Side-chain chemistry at a nanobody interface with a clostridial protein

The target was a putative Se/S carrier protein-like domain-containing protein from Clostridia, or possibly one domain of it. Its binding site combined the N-terminal segment, a helix end with its following loop, and a nearby strand and helix, offering nonpolar patches among charged side chains and exposed backbone.

Target sequence: MEKLKGKEIIIVFRSTHDAIKAKNLLGKEGIPFEVIPTPKEISAECGISLKIEEPLKSQALQILKSWKVRYRDDLL

The binder was a nanobody (VHH) of 116 residues.

Starting sequence: QLQLVESGGGLVQAGGSMRLSCAASGSYINYFMGWHRQAPGKQRELVAAIVYRLKDYDDSVKGRFTISRDNTKNTVYLQMNSLKVEDTAVYYCARARSIISGWDYWGQGTQVTVSS

Structure prediction before any mutation:
């Protein structure tokens, strides 16, 4: 089961609008995620973030990029 | 609440094939779905999982078992080929947010018995 094992990643967004758009897009696509408060140690414009299992990272980011959702690429 | 109902188990000779079905009463699209099995005297083990477009298998079943789903029927399948006596177990369907920590709904199980 190595292909589906991995740590969790956190996607941090440039705005609340981007976070909401991401939540809706990934939900429609069927990618599991958890809405979490942005970790306190991260200085960010948006206080909500998405937590995703690492094996789904590339597919999730591809969807977000194709719909021009602005996320903190430097934290990934 | 989500209900999961397994079917398709039974008795089969070694080398045979069988398909298990897991009908879901609600959406599982944003979740991991997995087939687990528990043989007599053993711990329950995950043998196949599916999420989005990704699938994975325990090494003991790779090349013999295939997990799939039909979203129009809200059903997950386990196709089991080249069955061995060692595959004898109760098979459970389960849902999780995360493979590691979170199988939160379980079916009742279906018995699979492989005779030599």
């Amino acid at each position: 089961m190595e292909k589906l094992k991995g740590k969790e990643i956190i996607i941090v967004f440039r705005s609340t609008h981007d976070a909401i758009k991401a939540k809706n897009l990934l939900g429609k696509e069927g990618i599991p995620f958890e809405v979490i408060p942005t970790p306190k140690e991260i200085s960010a414009e948006c206080g909500i973030s998405l937590k995703i299992e690492e094996p789904l990272k590339s597919q999730a980011l591809q969807i977000l990029k194709s719909w021009k959702v602005r996320y903190r690429d430097d934290l990934l | 609440q989500l209900q999961l109902v397994e079917s398709g188990g039974g008795l089969v000779q070694a080398g045979g094939s069988m398909r298990l079905s897991c009908a879901a009463s609600g959406s599982y699209i944003n979740y991991f779905m997995g087939w687990h099995r528990q043989a007599p005297g053993k711990q329950r083990e995950l043998v196949a999982a599916i999420v989005y477009r990704l699938k994975d298998y325990d090494d003991s079943v790779k090349g013999r078992f295939t997990i799939s789903r039909d979203n129009t029927k809200n059903t997950v399948y386990l196709q089991m080929n080249s069955l061995k006596v060692e595959d004898t177990a109760v098979y459970y369907c389960a849902r999780a947010r995360s493979i590691i920590s979170g199988w939160d709904y379980w079916g009742q199980g279906t018995q699979v018995t492989v005779s030599s």

Numbering is sequential along each chain and follows no antibody scheme. All structures and binding changes were computed by structure prediction, and none was measured. Each mutant was made from and compared with the reference, meaning the best design so far, initially the starting sequence.

I99F, in CDR3, appeared beneficial to predicted binding. The binder's Ile99 had rested against target Leu4, whereas Phe99 reached target Met1 and Lys5 as well. The broader aromatic side chain probably covered more of the nonpolar surface along the target's N-terminal segment. This mutant became the reference.

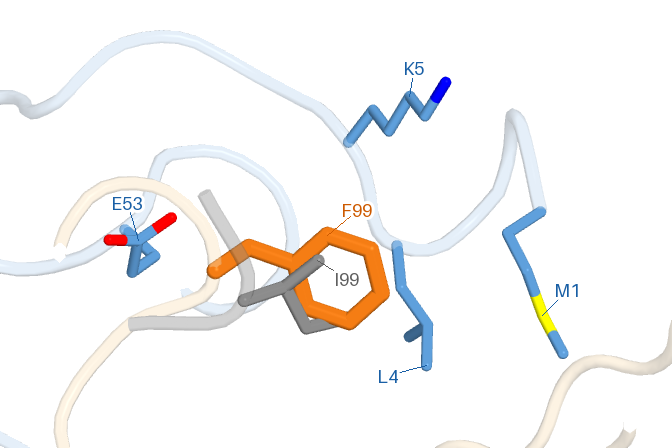
I99F beside target Met1, Leu4, Lys5 and Glu53, with the old side chain gray, the new one orange and target residues blue. Here and below, any dashes link polar atoms that lie close in one sampled model; a bond that most other predictions lack is treated as absent in the text.

Where K55T was made in CDR2, predicted affinity was preserved. The binder's Lys55 had only grazed target Lys3, and Thr55 stayed at the margin, near target Lys3 and Leu4. Binder Val51 gained packing against that leucine and binder Asp56 a hydrogen bond to its backbone, but these brought no net advantage, and the reference kept lysine.

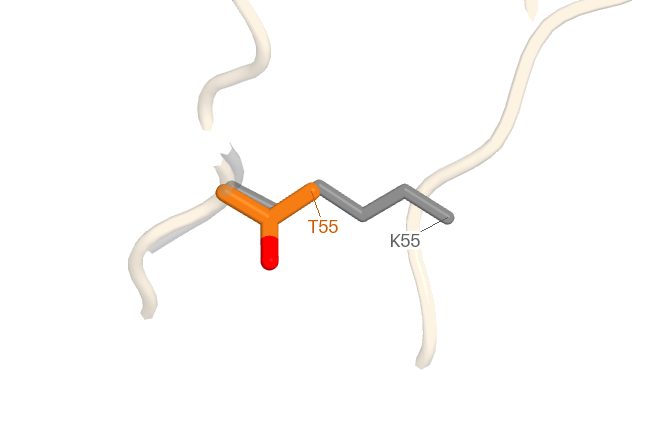
K55T, with no target residue near enough to be drawn.

The bottom line on N30D, in CDR1, was much poorer predicted binding. The binder's Asn30 had lain against target Gly27 and Gly30 and hydrogen-bonded to the backbone of target Gly27 and Ile31. The mutant could not be placed reliably. Aspartate has nearly the same shape but lacks the amide hydrogen-bond donor, and its negative charge may have suited the carbonyls at this helix end poorly.

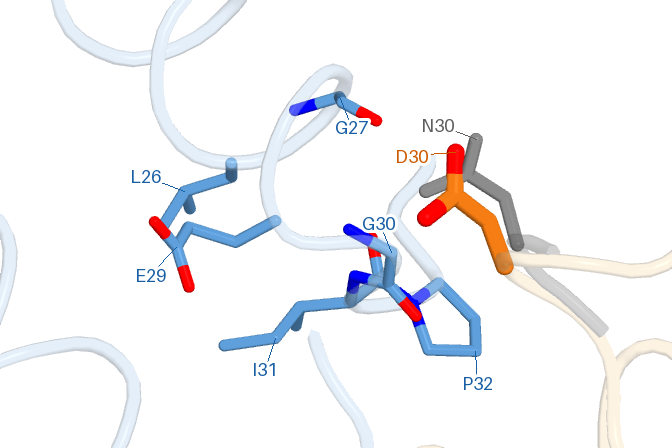
N30D laid onto the reference pose, with target Gly27, Gly30 and Ile31 among the residues shown.

Carrying Y31F in CDR1, the binder was essentially unchanged in predicted binding relative to the reference. Tyrosine and phenylalanine alike only brushed target Pro32, so the hydroxyl seemed to contribute little. The mutation was not carried forward.

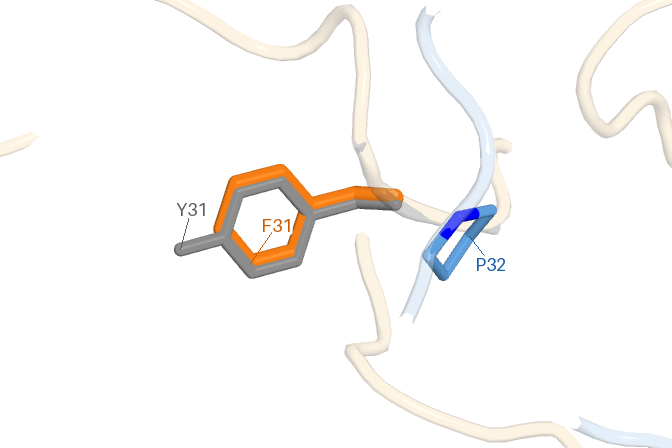
Y31F next to target Pro32.

L54V, in CDR2, appeared highly detrimental to predicted binding. In the reference, binder Leu54 nestled among target Leu4, Pro55, Leu56 and Gln59, bridging the N-terminal segment and a helix. No dependable arrangement emerged for the mutant. Valine is also hydrophobic, but it is shorter and branches nearer the backbone, so it plausibly failed to span this patch.

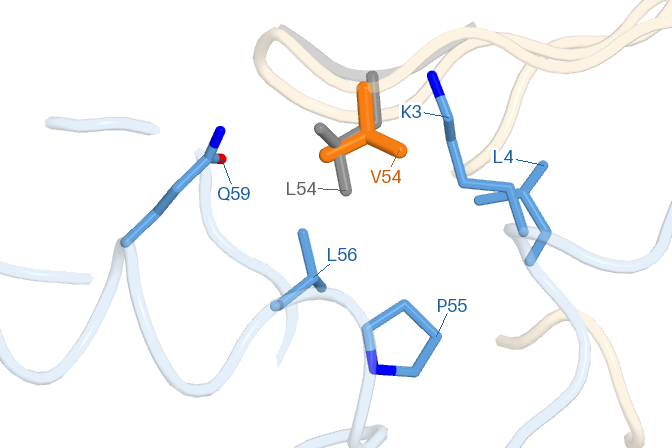
L54V with target Lys3, Leu4, Pro55, Leu56 and Gln59.

Where Y31I was made, predicted affinity fell sharply, and the binder's placement became uncertain. The glancing contact between binder Tyr31 and target Pro32 did not explain so large a loss. Since phenylalanine had been tolerated, an aromatic ring here may have supported the shape of CDR1 in a way that isoleucine could not.

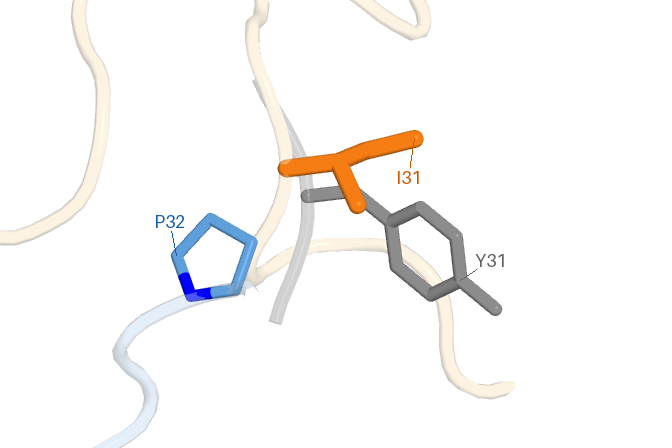
Y31I next to target Pro32.

For N30L, the bottom line was poorer predicted binding. Binder Leu30 packed against target Gly30 and Pro32 but lacked asparagine's hydrogen bonds to the target backbone. Binder Arg53 gained a salt bridge to target Glu29, while binder Phe32 and Leu54 lost their packing on target Pro32 and Gln59, respectively. Nonpolar contact apparently made an inadequate substitute for the amide.

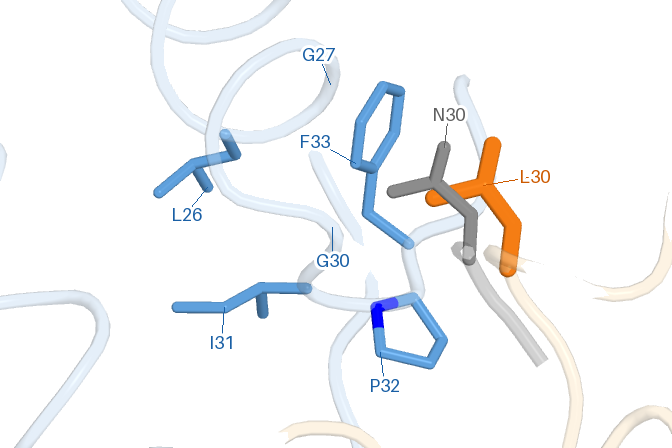
N30L near target Gly27, Gly30, Ile31 and Pro32.

With S98I in CDR3, the binder was severely impaired in predicted binding relative to the reference. Binder Ser98 had sat against target Glu53 and hydrogen-bonded to it, and the mutant yielded no trustworthy complex. Isoleucine removed the hydroxyl and added nonpolar bulk, probably a poor match for a carboxylate at close range.

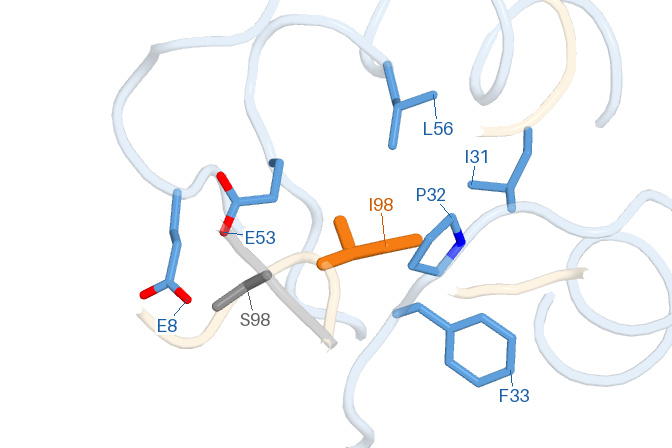
S98I laid onto the reference pose, near target Glu8, Pro32, Phe33 and Glu53.

Y52Q, in CDR2, appeared detrimental to modelled binding. The ring of binder Tyr52 had lain across target Glu29, Ile31 and Gln59. Gln52 formed a hydrogen bond to the backbone of target Glu29 but packed only against target Ile31. The new bond seemingly did not repay the loss of the ring's broad contact.

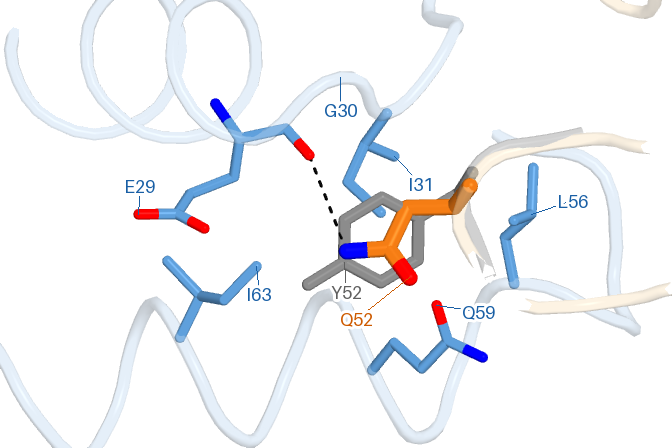
Y52Q near target Glu29, Ile31, Leu56 and Gln59.

Where L54Y was introduced, expected affinity dropped steeply. The fit of binder Leu54 among target Leu4, Pro55, Leu56 and Gln59 gave way to an uncertain placement. With both a smaller and a larger replacement faring badly, this patch appeared to select for leucine's shape as well as its hydrophobicity.

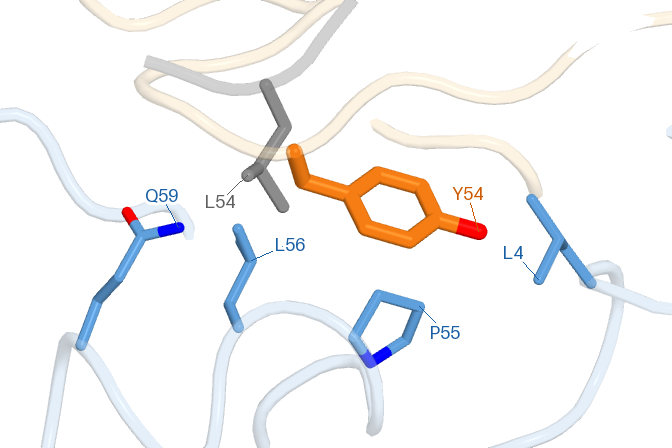
L54Y with target Leu4, Pro55, Leu56 and Gln59.

N30I came down to much poorer predicted binding. Isoleucine could not supply the side-chain hydrogen bonding of binder Asn30 at the backbone of target Gly27 and Ile31, and no reliable complex was obtained. It fared worse than leucine, perhaps because branching beside the main chain crowded the close approach to the target's glycines.

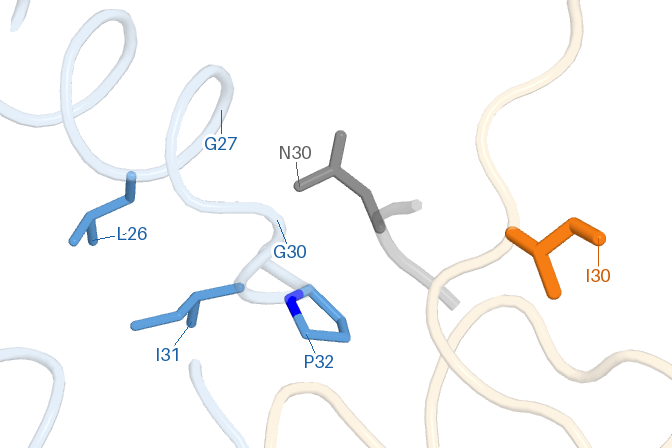
N30I laid onto the reference pose, near target Gly27, Gly30 and Ile31.

Carrying Y28I in CDR1, the binder was improved in predicted binding over the reference. Neither residue made steady contact with the target, so direct contacts did not explain the gain. Over in CDR3, however, binder Ile100 acquired a backbone hydrogen bond to target Glu53, suggesting an indirect effect on how the loops settled. This mutant, I99F+Y28I, became the reference.

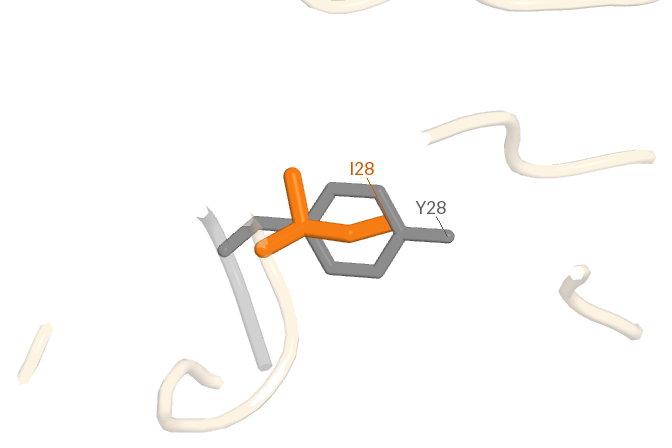
Y28I, with no target residue close enough to be shown.

Y57R, in CDR2, appeared strongly detrimental to predicted binding. Binder Tyr57 had only skimmed target Met1, yet the mutant could not be positioned with confidence. That faint contact left the result unexplained. The ring may have braced CDR2, or a positive charge may have been unwelcome near the target's lysine-rich N-terminus.

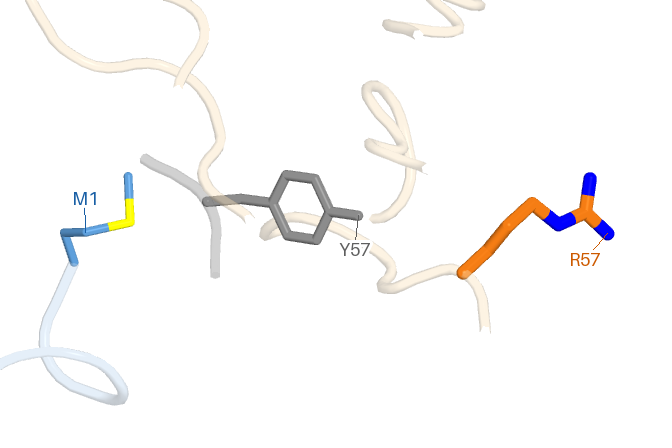
Y57R laid onto the reference pose, beside target Met1.

Where L54V was made again, now in the reference containing Ile28, predicted affinity declined. This time the complex could be interpreted: binder Val54 kept contact with target Leu4 but lost target Pro55, Leu56 and Gln59. A new hydrogen bond from binder Asp56 to the backbone of target Leu4 did not compensate. This supported the inference that valine was too short to bridge the patch.

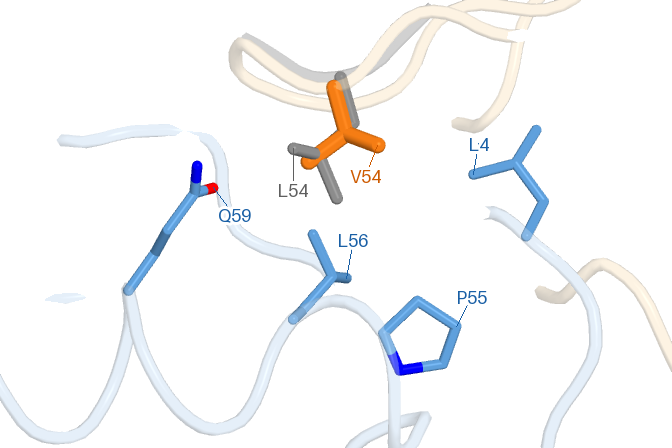
L54V in the Ile28 background, with target Leu4, Pro55, Leu56 and Gln59.

The bottom line on F32Y, in CDR1, was greatly improved predicted binding. Binder Tyr32 retained phenylalanine's packing against target Pro32 and Glu53 and added a hydrogen bond to that glutamate. Elsewhere, binder Tyr52 gained contact with target Leu56, while binder Ser98 and Phe99 lost packing on target Glu53 and Met1, respectively. The likely benefit was a hydroxyl delivered to a carboxylate by a ring that already fitted. The reference became I99F+Y28I+F32Y.

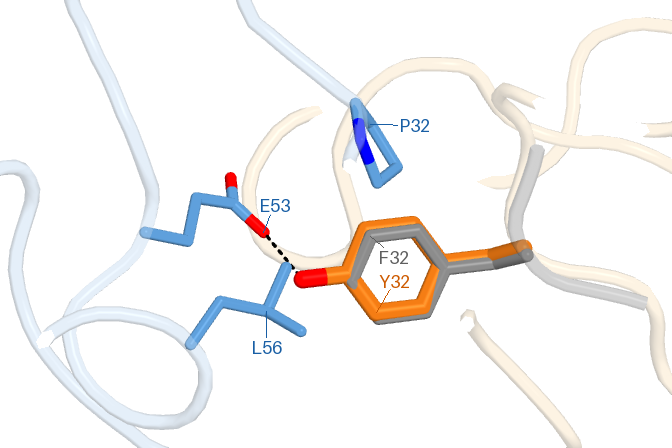
F32Y with target Pro32, Glu53 and Leu56.

Bearing F99Y, the binder was impaired in predicted binding against this reference. Like Phe99, binder Tyr99 lay against target Leu4 and hydrogen-bonded through its backbone to target Glu53, so the contacts did not account for the loss. The same added hydroxyl that had found a partner at binder position 32 found none here, and it may have been costly to strip of water.

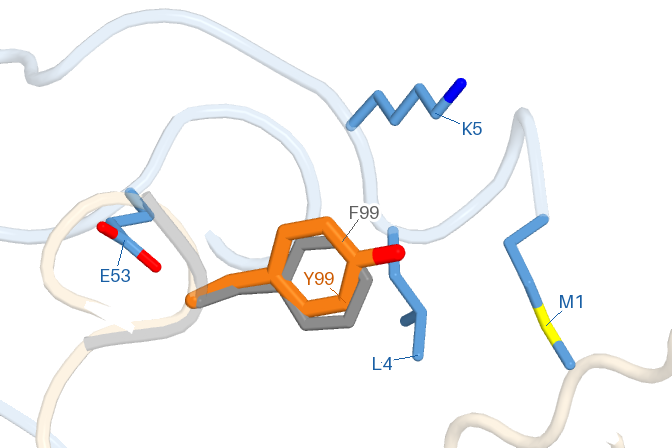
F99Y with target Met1, Leu4, Lys5 and Glu53.

D56W, in CDR2, appeared very damaging to computed binding. Binder Asp56 had fitted against target Met1, Lys3 and Leu4 and hydrogen-bonded to the backbone of target Glu2 and Lys3. The mutant adopted a different pose, with Trp56 against target Trp67 and bonded to the backbone of target Ser66. The bulky indole presumably could not replace a compact hydrogen-bond acceptor in holding the target's N-terminus.

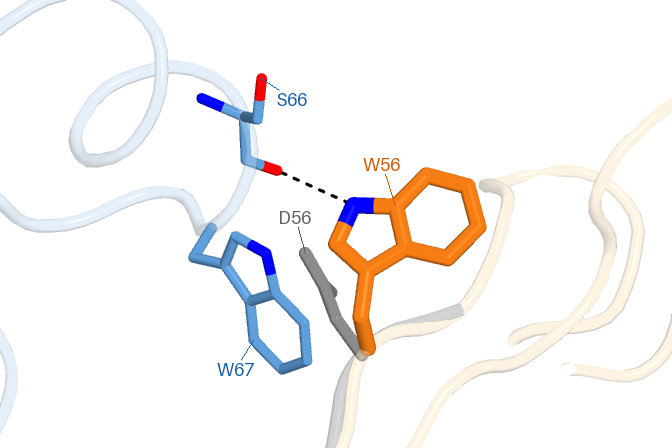
D56W with the reference binder laid onto the mutant's pose, beside target Ser66 and Trp67.

Where Y52E was made, predicted affinity plunged. In the current reference, binder Tyr52 contacted target Glu29, Ile31, Leu56 and Gln59 and hydrogen-bonded to Glu29. The mutant sat differently on the target, and Glu52 had no stable partner. Like glutamine, glutamate sacrificed the ring, and repulsion from target Glu29 probably added to the penalty.

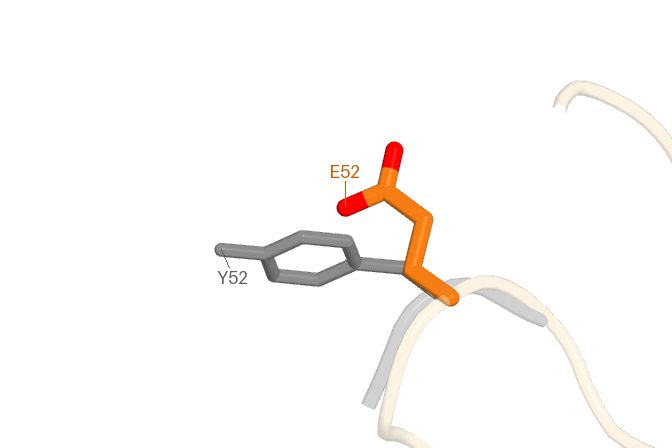
Y52E with the reference binder laid onto the mutant's pose and no target residue near enough to be drawn.

For F99L, the upshot was much poorer predicted binding. Binder Leu99 kept the contact with target Leu4 and the backbone hydrogen bond to target Glu53. However, binder Tyr52 lost its packing on target Leu56 and binder Ile100 its packing on target Lys7, although binder Asp56 gained a bond to the backbone of target Leu4. Phenylalanine may have helped seat the wider interface, consistent with its earlier advantage over isoleucine.

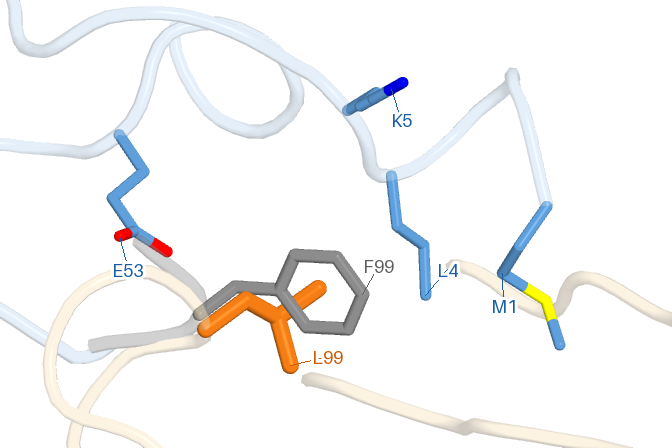
F99L with target Met1, Leu4, Lys5 and Glu53.

The best design overall was Y28I+F32Y+I99F, which had a confidently modelled interface and far better predicted binding than the start.

Final sequence: QLQLVESGGGLVQAGGSMRLSCAASGSIINYYMGWHRQAPGKQRELVAAIVYRLKDYDDSVKGRFTISRDNTKNTVYLQMNSLKVEDTAVYYCARARSFISGWDYWGQGTQVTVSS

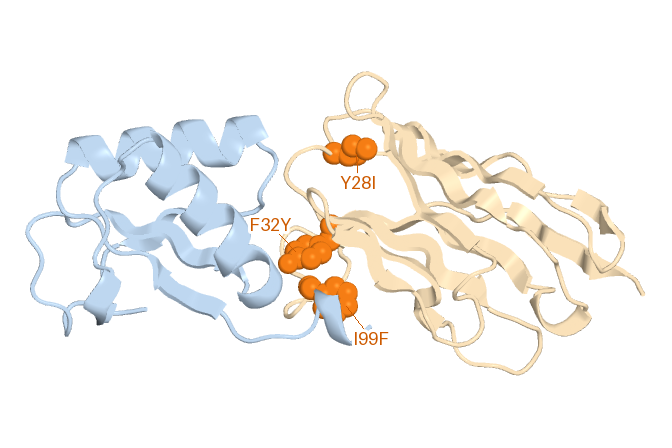
The whole final complex, with the target pale blue, the binder pale orange and the Y28I, F32Y and I99F side chains as orange spheres.

Taken together, the predictions favored a binder that gave target Glu53 hydrogen-bond partners, namely Tyr32, a small polar Ser98, and the backbone of Phe99 and Ile100. They also favored compact polar side chains against exposed target backbone, with binder Asn30 at the helix end and binder Asp56 at the N-terminus. The nonpolar surface called for particular shapes: leucine at binder position 54 between target Leu4 and the Pro55 helix, tyrosine at 52 across target Ile31 and Leu56, and phenylalanine at 99 over target Leu4. Away from the main contacts, the binder did best with isoleucine at 28, an aromatic ring at 31 and tyrosine at 57, while 55 accepted lysine or threonine.

The predictions disfavored replacing the binder's polar anchors at 30, 56 and 98 with hydrophobic bulk, placing acidic residues at 30 or 52, shortening or enlarging Leu54, and exchanging Phe99 for even a close relative. They also argued against treating binder positions 31 and 57 as free to vary merely because they made so little contact with the target.